# An antibody Fv against a clostridial DUF6291 protein

An aspartate sits on a helix of the target, a DUF6291 domain-containing protein from Clostridium, between a loop and a hydrophobic patch that has a lysine at its edge. The structures and effects described here come from a predictive model rather than measurement, and real binding may differ.

Target sequence: MAEKKSFVLYTDSRPQWEKLTDEQAGRVIKAAFTYSDIGEAPNFEAFPMEDLMFSVLKAQLDRDATKWEVSKKARSEAGKKGAEARWNKDE

Starting Fv: VH: EVQLVESGGVVVQPGGSLRLSCAASGFTFSDYFMSWVRQAPGKGLEWVSLISLLSINRYYADSVKGRFTISRDNSKNSLYLQMSSLRAEDTALYYCASVTITLDGSFAVFMDVWGKGTTVTVSS VL: DIQMTQSPSSLSASVGDRVTITCQASQVINSFLNWYQQKPGKAPKLLIYDVTTLHTGVPSRFSGSGSGTDFTFTISSLQPEDIATYYCQQWQPLPWTFGPGTKVDIK

Backbone model:
């Protein structure tokens, strides 16, 4: 996760986000950046709504990070195969 | 099967202390917020406390703040309620409950799995 | 803190009757409202969350409606197994609060 450059919010999650105030949503989004960057789950001691919402978002972020690592491996292997084919062709 | 089993309820004197336990089985305990809810004899439900997944955040009803401490041990699939400075008003059946957070259509939170409860009686 | 009230405190009805229970919050709450059923001697069971959404396995004779401070729970055709006390519960803000309950009996 520390090496990933982005995370995704899906538009079909809009009804979930609309239940938060702007301040609550802001705290959750900032927590998502910190978690994605350094892997630290925030402590929402004073913010129970954010605590509940982030627990669900974290599960999505973890799943997406796993998919991203799998896709990164597949792209790397495809690039390696392409380079190997060019080398063999030039011989 | 999914199950929560409370224990530790006894008769205690006012001012006394007591620790309730709740053993979870049949689900991944560490994935759930956990709650205590109590019900005085012949009365309605009263929420007591809530604890987050990693025990970082603990929340309490005003009636028990400073006297009760919720805790969990995820390695033992166990939830606890440490009670002190007990009063007659704390006499109740104490339930533990798992908290489900659902995203079906929207963001909603409810107590889904409940134990059978354990009875605390505070009597002089 | 949000206080929840319910009406009536108890009722008796015949099998097949329509039963209506109301719940009122002391402040405007969004859709942060649940309904629980508690049968005698048993733990509570979630019936409805998000004001109107039936929990998995809950019969369609149960329904919920409302907004703001006023919420309604309805049993369209009362059955013998519906003898219970019904509680509304709000979950935002903390502390979570329940209504005092409505006891439903069969005549």
């Amino acid at each position: 996760m520390a090496e990933k450059k982005s995370f995704v919010l899906y538009t079909d999650s809009r009804p979930q986000w609309e239940k938060l105030t702007d301040e609550q949503a802001g705290r959750v989004i900032k927590a998502a950046f910190t978690y994605s960057d350094i892997g630290e789950a925030p402590n929402f001691e004073a913010f129970p709504m954010e605590d509940l919402m982030f627990s669900v978002l974290k599960a999505q972020l973890d799943r997406d990070a796993t998919k991203w690592e799998v896709s990164k491996k597949a792209r790397s292997e495809a690039g390696k195969k392409g380079a190997e084919a060019r080398w063999n062709k030039d011989e | 099967e999914v199950q929560l089993v409370e224990s530790g309820g006894v008769v205690v004197q006012p001012g006394g202390s007591l620790r309730l336990s709740c053993a979870a089985s049949g689900f991944t305990f560490s994935d759930y917020f956990m709650s205590w809810v109590r019900q005085a004899p012949g009365k309605g439900l009263e929420w007591v406390s809530l604890i987050s997944l990693l025990s970082i955040n603990r929340y309490y009803a005003d009636s028990v703040k400073g006297r009760f401490t919720i805790s969990r041990d995820n390695s033992k699939n166990s939830l606890y309620l440490q009670m002190s400075s007990l009063r007659a008003e704390d006499t109740a059946l104490y339930y533990c409950a798992s908290v489900t957070i659902t995203l079906d259509g929207s963001f909603a939170v409810f107590m889904d799995v409940w134990g059978k409860g354990t009875t605390v009686t505070v009597s002089s | 803190d949000i206080q929840m009230t319910q009406s009536p405190s108890s009722l008796s009805a015949s099998v097949g009757d329509r039963v209506t229970i109301t719940c009122q919050a002391s402040q405007v709450i969004n859709s942060f409202l649940n309904w629980y059923q508690q049968k005698p001697g048993k733990a509570p069971k979630l019936l409805i969350y998000d004001v109107t959404t039936l929990h998995t396995g809950v019969p369609s004779r149960f329904s919920g409606s409302g907004s703001g401070t006023d919420f309604t729970f309805t049993i369209s055709s009362l059955q013998p197994e519906d003898i219970a006390t019904y509680y509304c519960q709000q979950w935002q803000p903390l502390p979570w609060t329940f209504g005092p309950g409505t006891k439903v009996d069969i005549k």

Numbering runs sequentially along each chain, not by an antibody scheme, and binder residues are always marked heavy or light. Each variant is compared with the parent, the best design so far.

## The helical face and its lysine

The first variant combines heavy F33L, heavy L103F and light D50G. Heavy F33 rests on target D51, L52 and S55, heavy L103 meets target Q16 and V56, and light D50 forms a salt bridge with target K19. Predicted affinity falls sharply, and no reliable pose emerges. Losing both a ring and a charge pair could explain this.

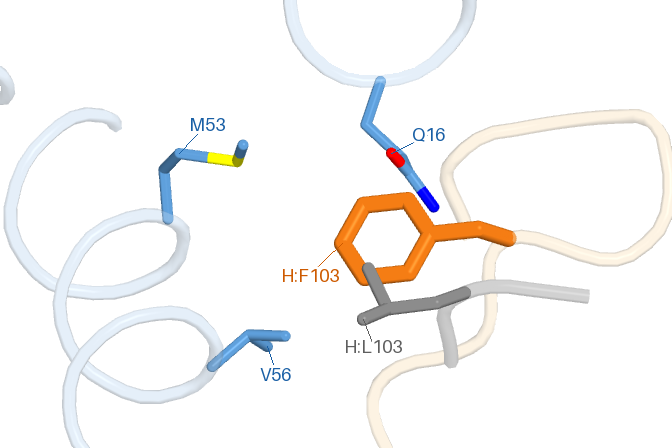
Heavy L103F near target Q16, M53 and V56, with the old side chain gray, the new one orange and the target blue. Throughout, dashed lines are the polar contacts of just the one model drawn; only those that persist from model to model count as bonds in the text.

Next come heavy S52R, heavy N57K and light W91Y. Heavy S52 grazes target D51, heavy N57 hydrogen-bonds to D51 and the target's F44 and E45 backbone, and light W91 covers target M49 and L52. The variant ranks far lower, with its placement uncertain. Positive charges might seem suited to an aspartate, but these long side chains may not fit.

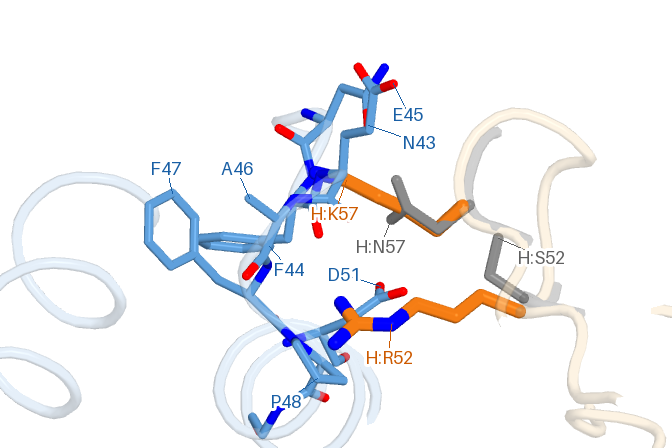
Heavy N57K and S52R, overlaid on the parent's pose, near target F44, E45 and D51.

Heavy F33R, S52N, L103F and F107T revisit three positions and add heavy F107, which lies against target Q16, K19, L20, M49, L52 and M53. The set is computed to be strongly unfavorable and yields no trustworthy complex. Replacing two phenylalanines with polar residues probably strips cover from the hydrophobic patch.

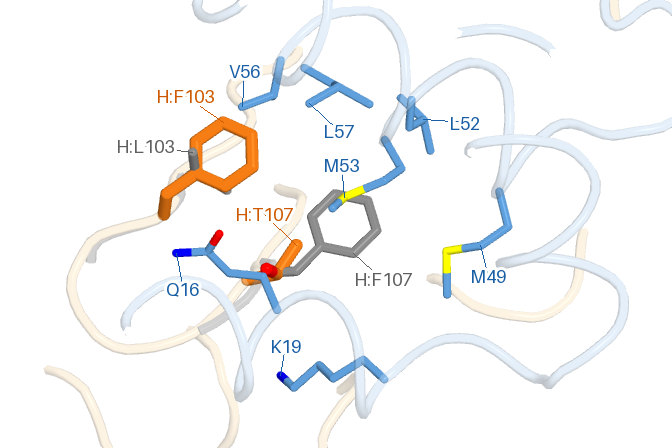
Heavy F107T and L103F, overlaid on the parent's pose, near target Q16, M49, L52 and M53.

Among heavy S55E, I101V and A108E, only the isoleucine has steady contacts to begin with, on target L52 and V56. Computed binding is essentially unchanged, so the parent stays. The valine keeps both contacts, and heavy E55 finds no partner. Heavy E108 pairs with target K19 while heavy S106 loses its hydrogen bond there, perhaps an even trade.

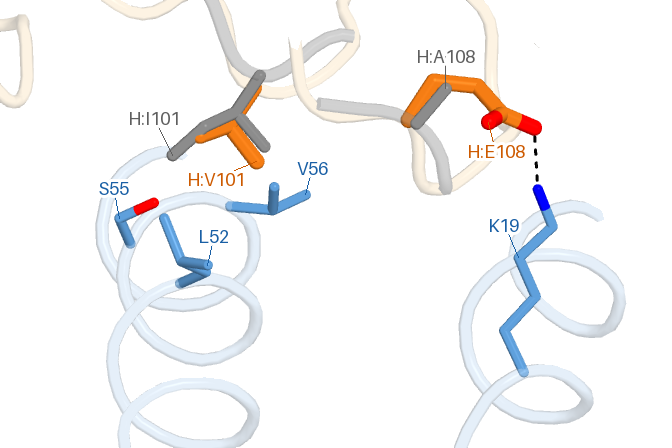
Heavy I101V and A108E with target K19, L52 and V56.

## The light-chain edge and the target loop

Heavy S52T and V109P accompany light S31G and L94W. The original residues, in order, brush target D51, touch L52, hydrogen-bond to K19 and sit on P48. Predicted affinity drops steeply, leaving no dependable pose. Proline may distort CDR-H3, or tryptophan may crowd target P48.

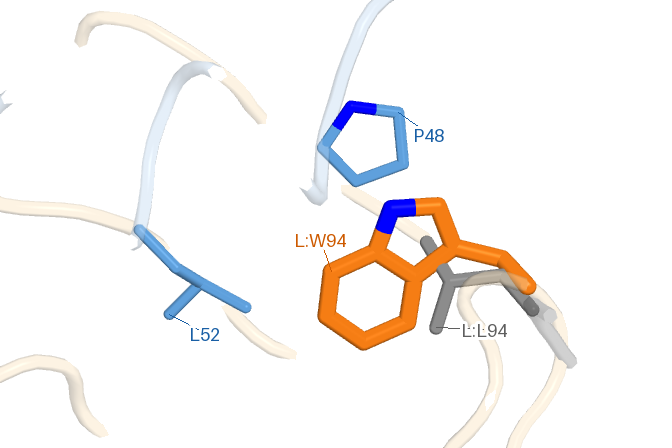
Light L94W, overlaid on the parent's pose, beside target P48 and L52.

Heavy F33L, N57L and G105L come with light F32Y. They alter two partners of target D51, a glycine skimming target P15, and a ring lying on target K19 and M49. Computed binding goes far down, and the Fv cannot be placed confidently. Leucine cannot make the asparagine's side-chain hydrogen bonds, but any of the four could be responsible.

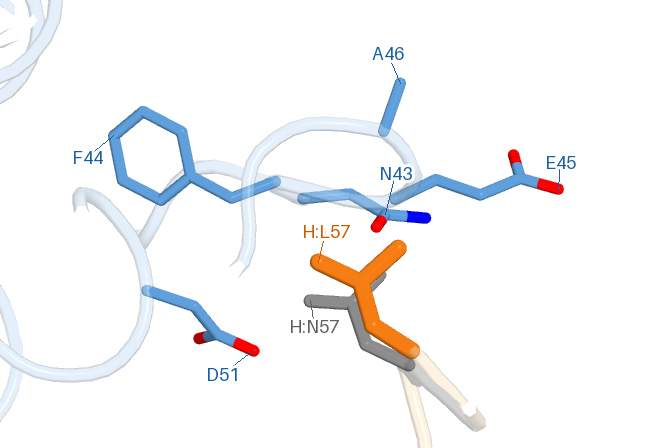
Heavy N57L, overlaid on the parent's pose, near target F44, E45 and D51.

## CDR-H2 and its neighbors at the aspartate

Heavy L53A, L54Y and T100R are tried with light L94V. Heavy L53 just reaches target S55, heavy L54 and T100 have no steady partners, and light L94 touches target P48. Predicted affinity rises, and this becomes the parent. Heavy Y54 now lies against target A41 and S55 and hydrogen-bonds to D51. Light V94 retains target P48, while heavy A53 and R100 make no steady contact. The tyrosine, offering both a ring and a hydroxyl, is the likeliest contributor, though it is not tested alone.

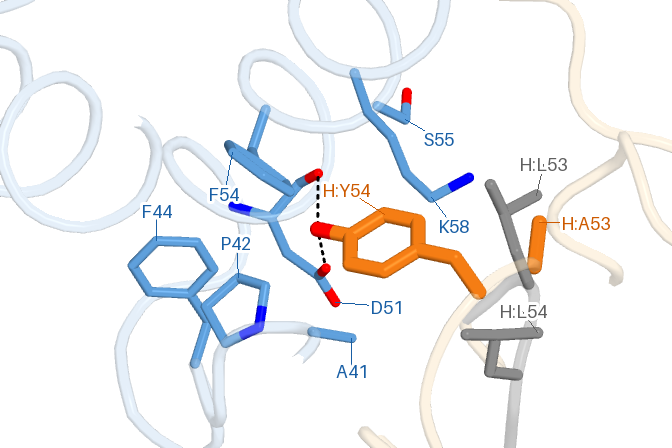
Heavy L54Y and L53A, with the old binder overlaid on the new pose, near target A41, D51 and S55.

From this parent come heavy Y54M, S55L and Y59V with light S31D. Both tyrosines hydrogen-bond to target D51, and heavy Y59 also to the target F44 backbone. Heavy S55 has no steady partner, and light S31 bonds to target K19. The result ranks much lower and has no credible pose, plausibly because the aspartate loses two donors at once.

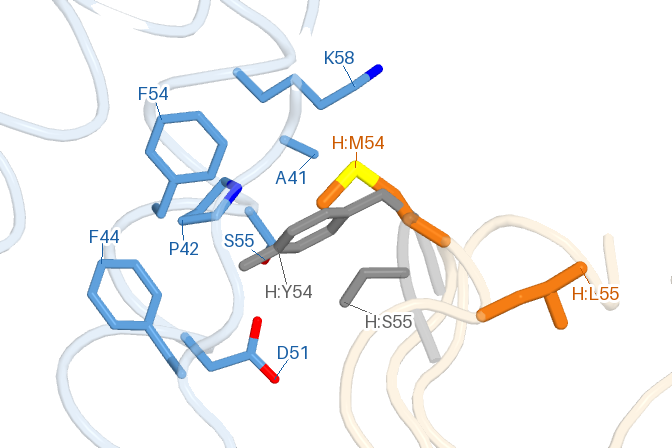
Heavy Y54M and S55L near target A41, D51 and S55.

Heavy Y54I, L103I and G105R join light D50S. These change the tyrosine on target D51, the leucine on Q16 and V56, the glycine near P15, and the charge partner of K19. Computed binding goes down. Heavy I103 preserves the leucine's contacts and heavy R105 only skims target P15, but heavy I54 hardly reaches target A41 and the salt bridge disappears. The lost polar anchors probably matter most.

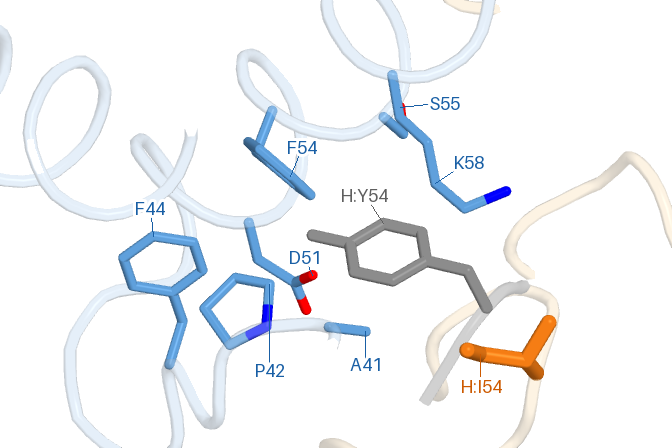
Heavy Y54I near target A41, D51 and S55.

Heavy F33Y adds a hydroxyl to the ring over target D51, L52 and S55. With it, light S31I and Q92T replace a hydrogen-bond partner of target K19 and a faint contact with target M49. The combination is computed to be unfavorable. Heavy Y33 gains hydrogen bonds to target D51 and its backbone, but light I31 merely leans on K19, and heavy N57 loses its contacts with target P42 and N43. The new bonds apparently do not repay the losses.

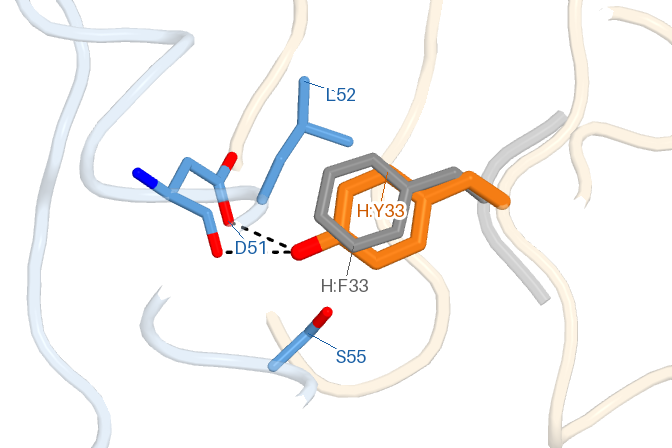
Heavy F33Y with target D51, L52 and S55.

Heavy S52H, Y54D, Y59F and G105I change three residues around target D51, along with the glycine near target P15. Predicted affinity falls a long way. Heavy F59 still rests on target E45 and P48 but cannot bond to D51 or the F44 backbone. Heavy D54 makes no steady contact, and the histidine and isoleucine touch only lightly. Removing two hydroxyls while adding an acid near target D51 is the likely cost.

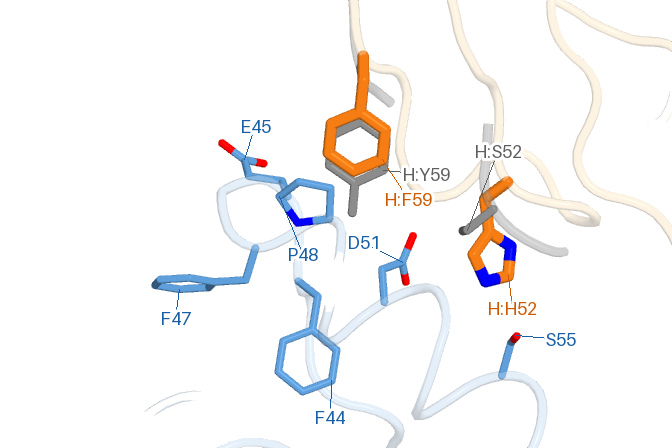
Heavy Y59F and S52H near target F44, P48 and D51.

## CDR-H3 and the hydrophobic patch

Heavy S52A, I101S, G105R and F107M pair changes at two marginal contacts with changes to the isoleucine on target L52 and V56 and the ring on target M49, L52 and M53. The variant ranks far below the parent, without a convincing pose. Serine gives up the hydrophobic bulk that valine kept, and flexible methionine may be a poor substitute for a ring.

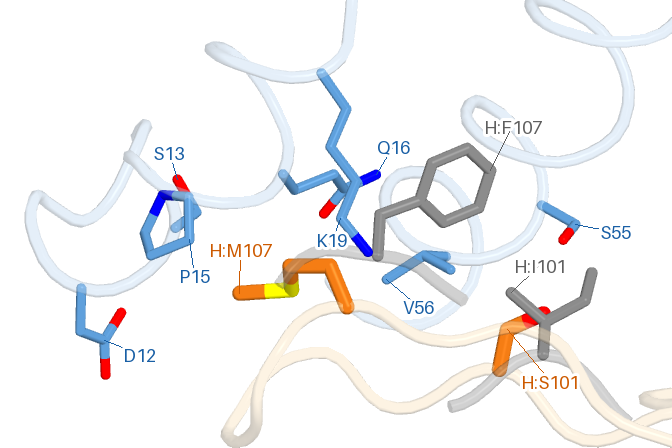
Heavy F107M and I101S near target Q16, K19 and V56.

Heavy F33M, N57V and F107P, with light V94Y, replace both phenylalanines on target L52, the asparagine bonded to the target loop, and the valine on target P48. Computed binding drops heavily, and the orientation is unresolved. Lost aromatic packing is one explanation, and a CDR-H3 bent by proline is another.

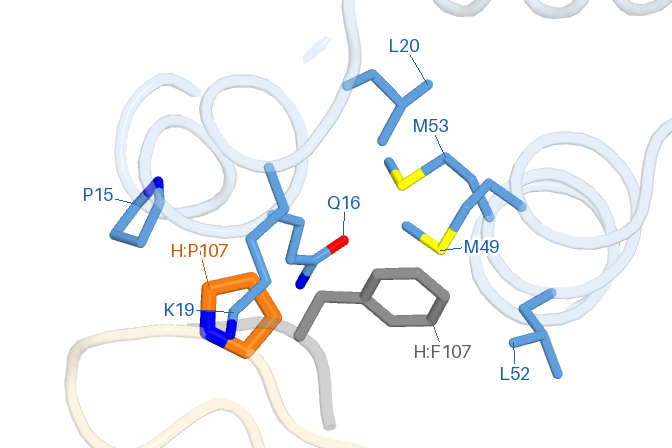
Heavy F107P near target L20, M49, L52 and M53.

Heavy S52A, Y59R and F107E alter the serine beside target D51, the tyrosine bonded to it, and the ring in the patch. They are computed to be highly unfavorable, again with no reliable structure. Although target K19 is close, glutamate would probably face mostly nonpolar side chains.

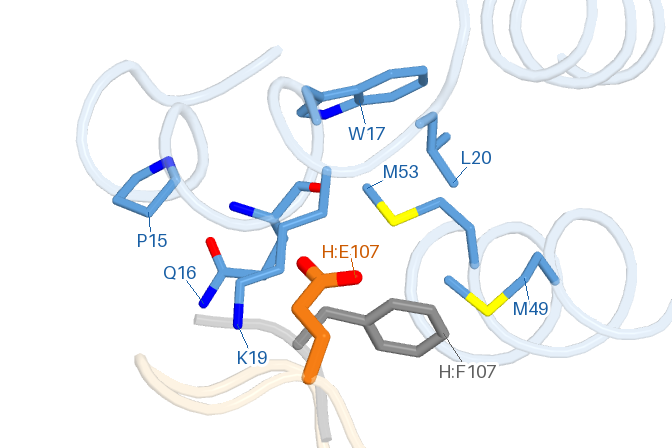
Heavy F107E near target K19, L20, M49 and M53.

## The CDR-H2 turn

Heavy I56G and N57G are combined with light T53N. Only heavy N57 has steady contacts, including hydrogen bonds to target D51 and the P42 and F44 backbone. The variant ranks higher and becomes the parent. Heavy G57 only brushes target E45 and D51, and the other two new residues have no steady partners. However, heavy S52 and S55 now hydrogen-bond to target D51, and heavy Y54 shifts its packing from target A41 to D51. The glycines may let the turn settle around the aspartate, which the bulkier replacements tried at heavy position 57 might not allow.

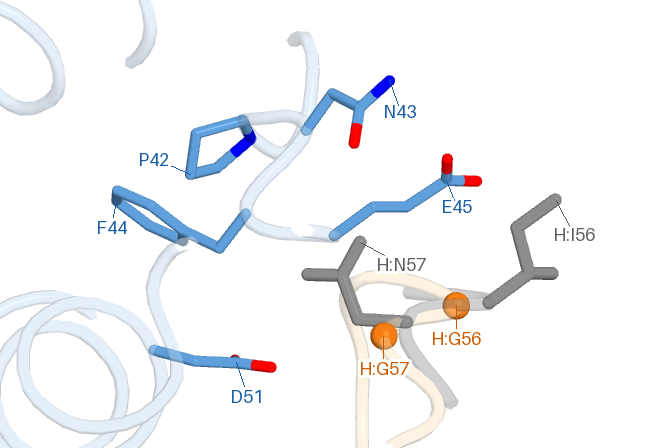
Heavy N57G and I56G beside target P42, F44, E45 and D51.

## What the target wants

This variant is the best overall and ranks far above the start, with a moderately confident predicted interface. It carries heavy L53A, L54Y, I56G, N57G and T100R, plus light T53N and L94V.

Final Fv: VH: EVQLVESGGVVVQPGGSLRLSCAASGFTFSDYFMSWVRQAPGKGLEWVSLISAYSGGRYYADSVKGRFTISRDNSKNSLYLQMSSLRAEDTALYYCASVRITLDGSFAVFMDVWGKGTTVTVSS VL: DIQMTQSPSSLSASVGDRVTITCQASQVINSFLNWYQQKPGKAPKLLIYDVTNLHTGVPSRFSGSGSGTDFTFTISSLQPEDIATYYCQQWQPVPWTFGPGTKVDIK

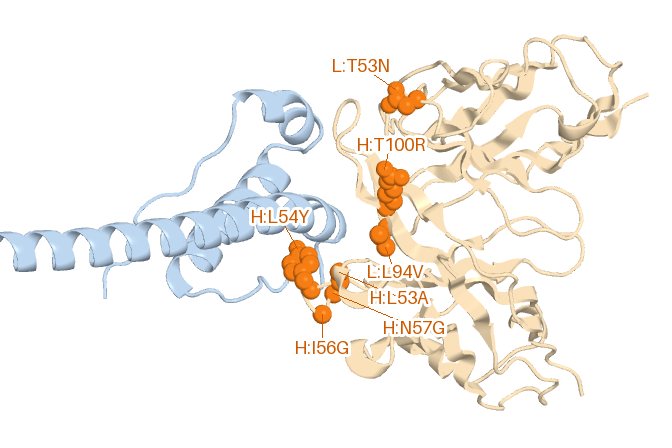
The final complex, with the target pale blue, the binder pale orange and side chains that differ from the start as orange spheres.

The predictions favor surrounding target D51 with neutral hydroxyls from heavy S52, Y54, S55 and Y59, beside a small, flexible turn. For the patch around target M49, L52, M53 and V56, they favor rings at heavy F33 and F107 and light F32 and W91, backed by aliphatic residues at heavy 101, 103 and 109. Target K19 is held by an acid, light D50, with hydrogen bonds from light S31 and heavy S106.

They disfavor bulk at heavy 52, loss of either CDR-H2 tyrosine or the salt bridge, and polar residues or proline in the hydrophobic contacts. Because every variant changes several residues, these preferences remain inferences from combinations.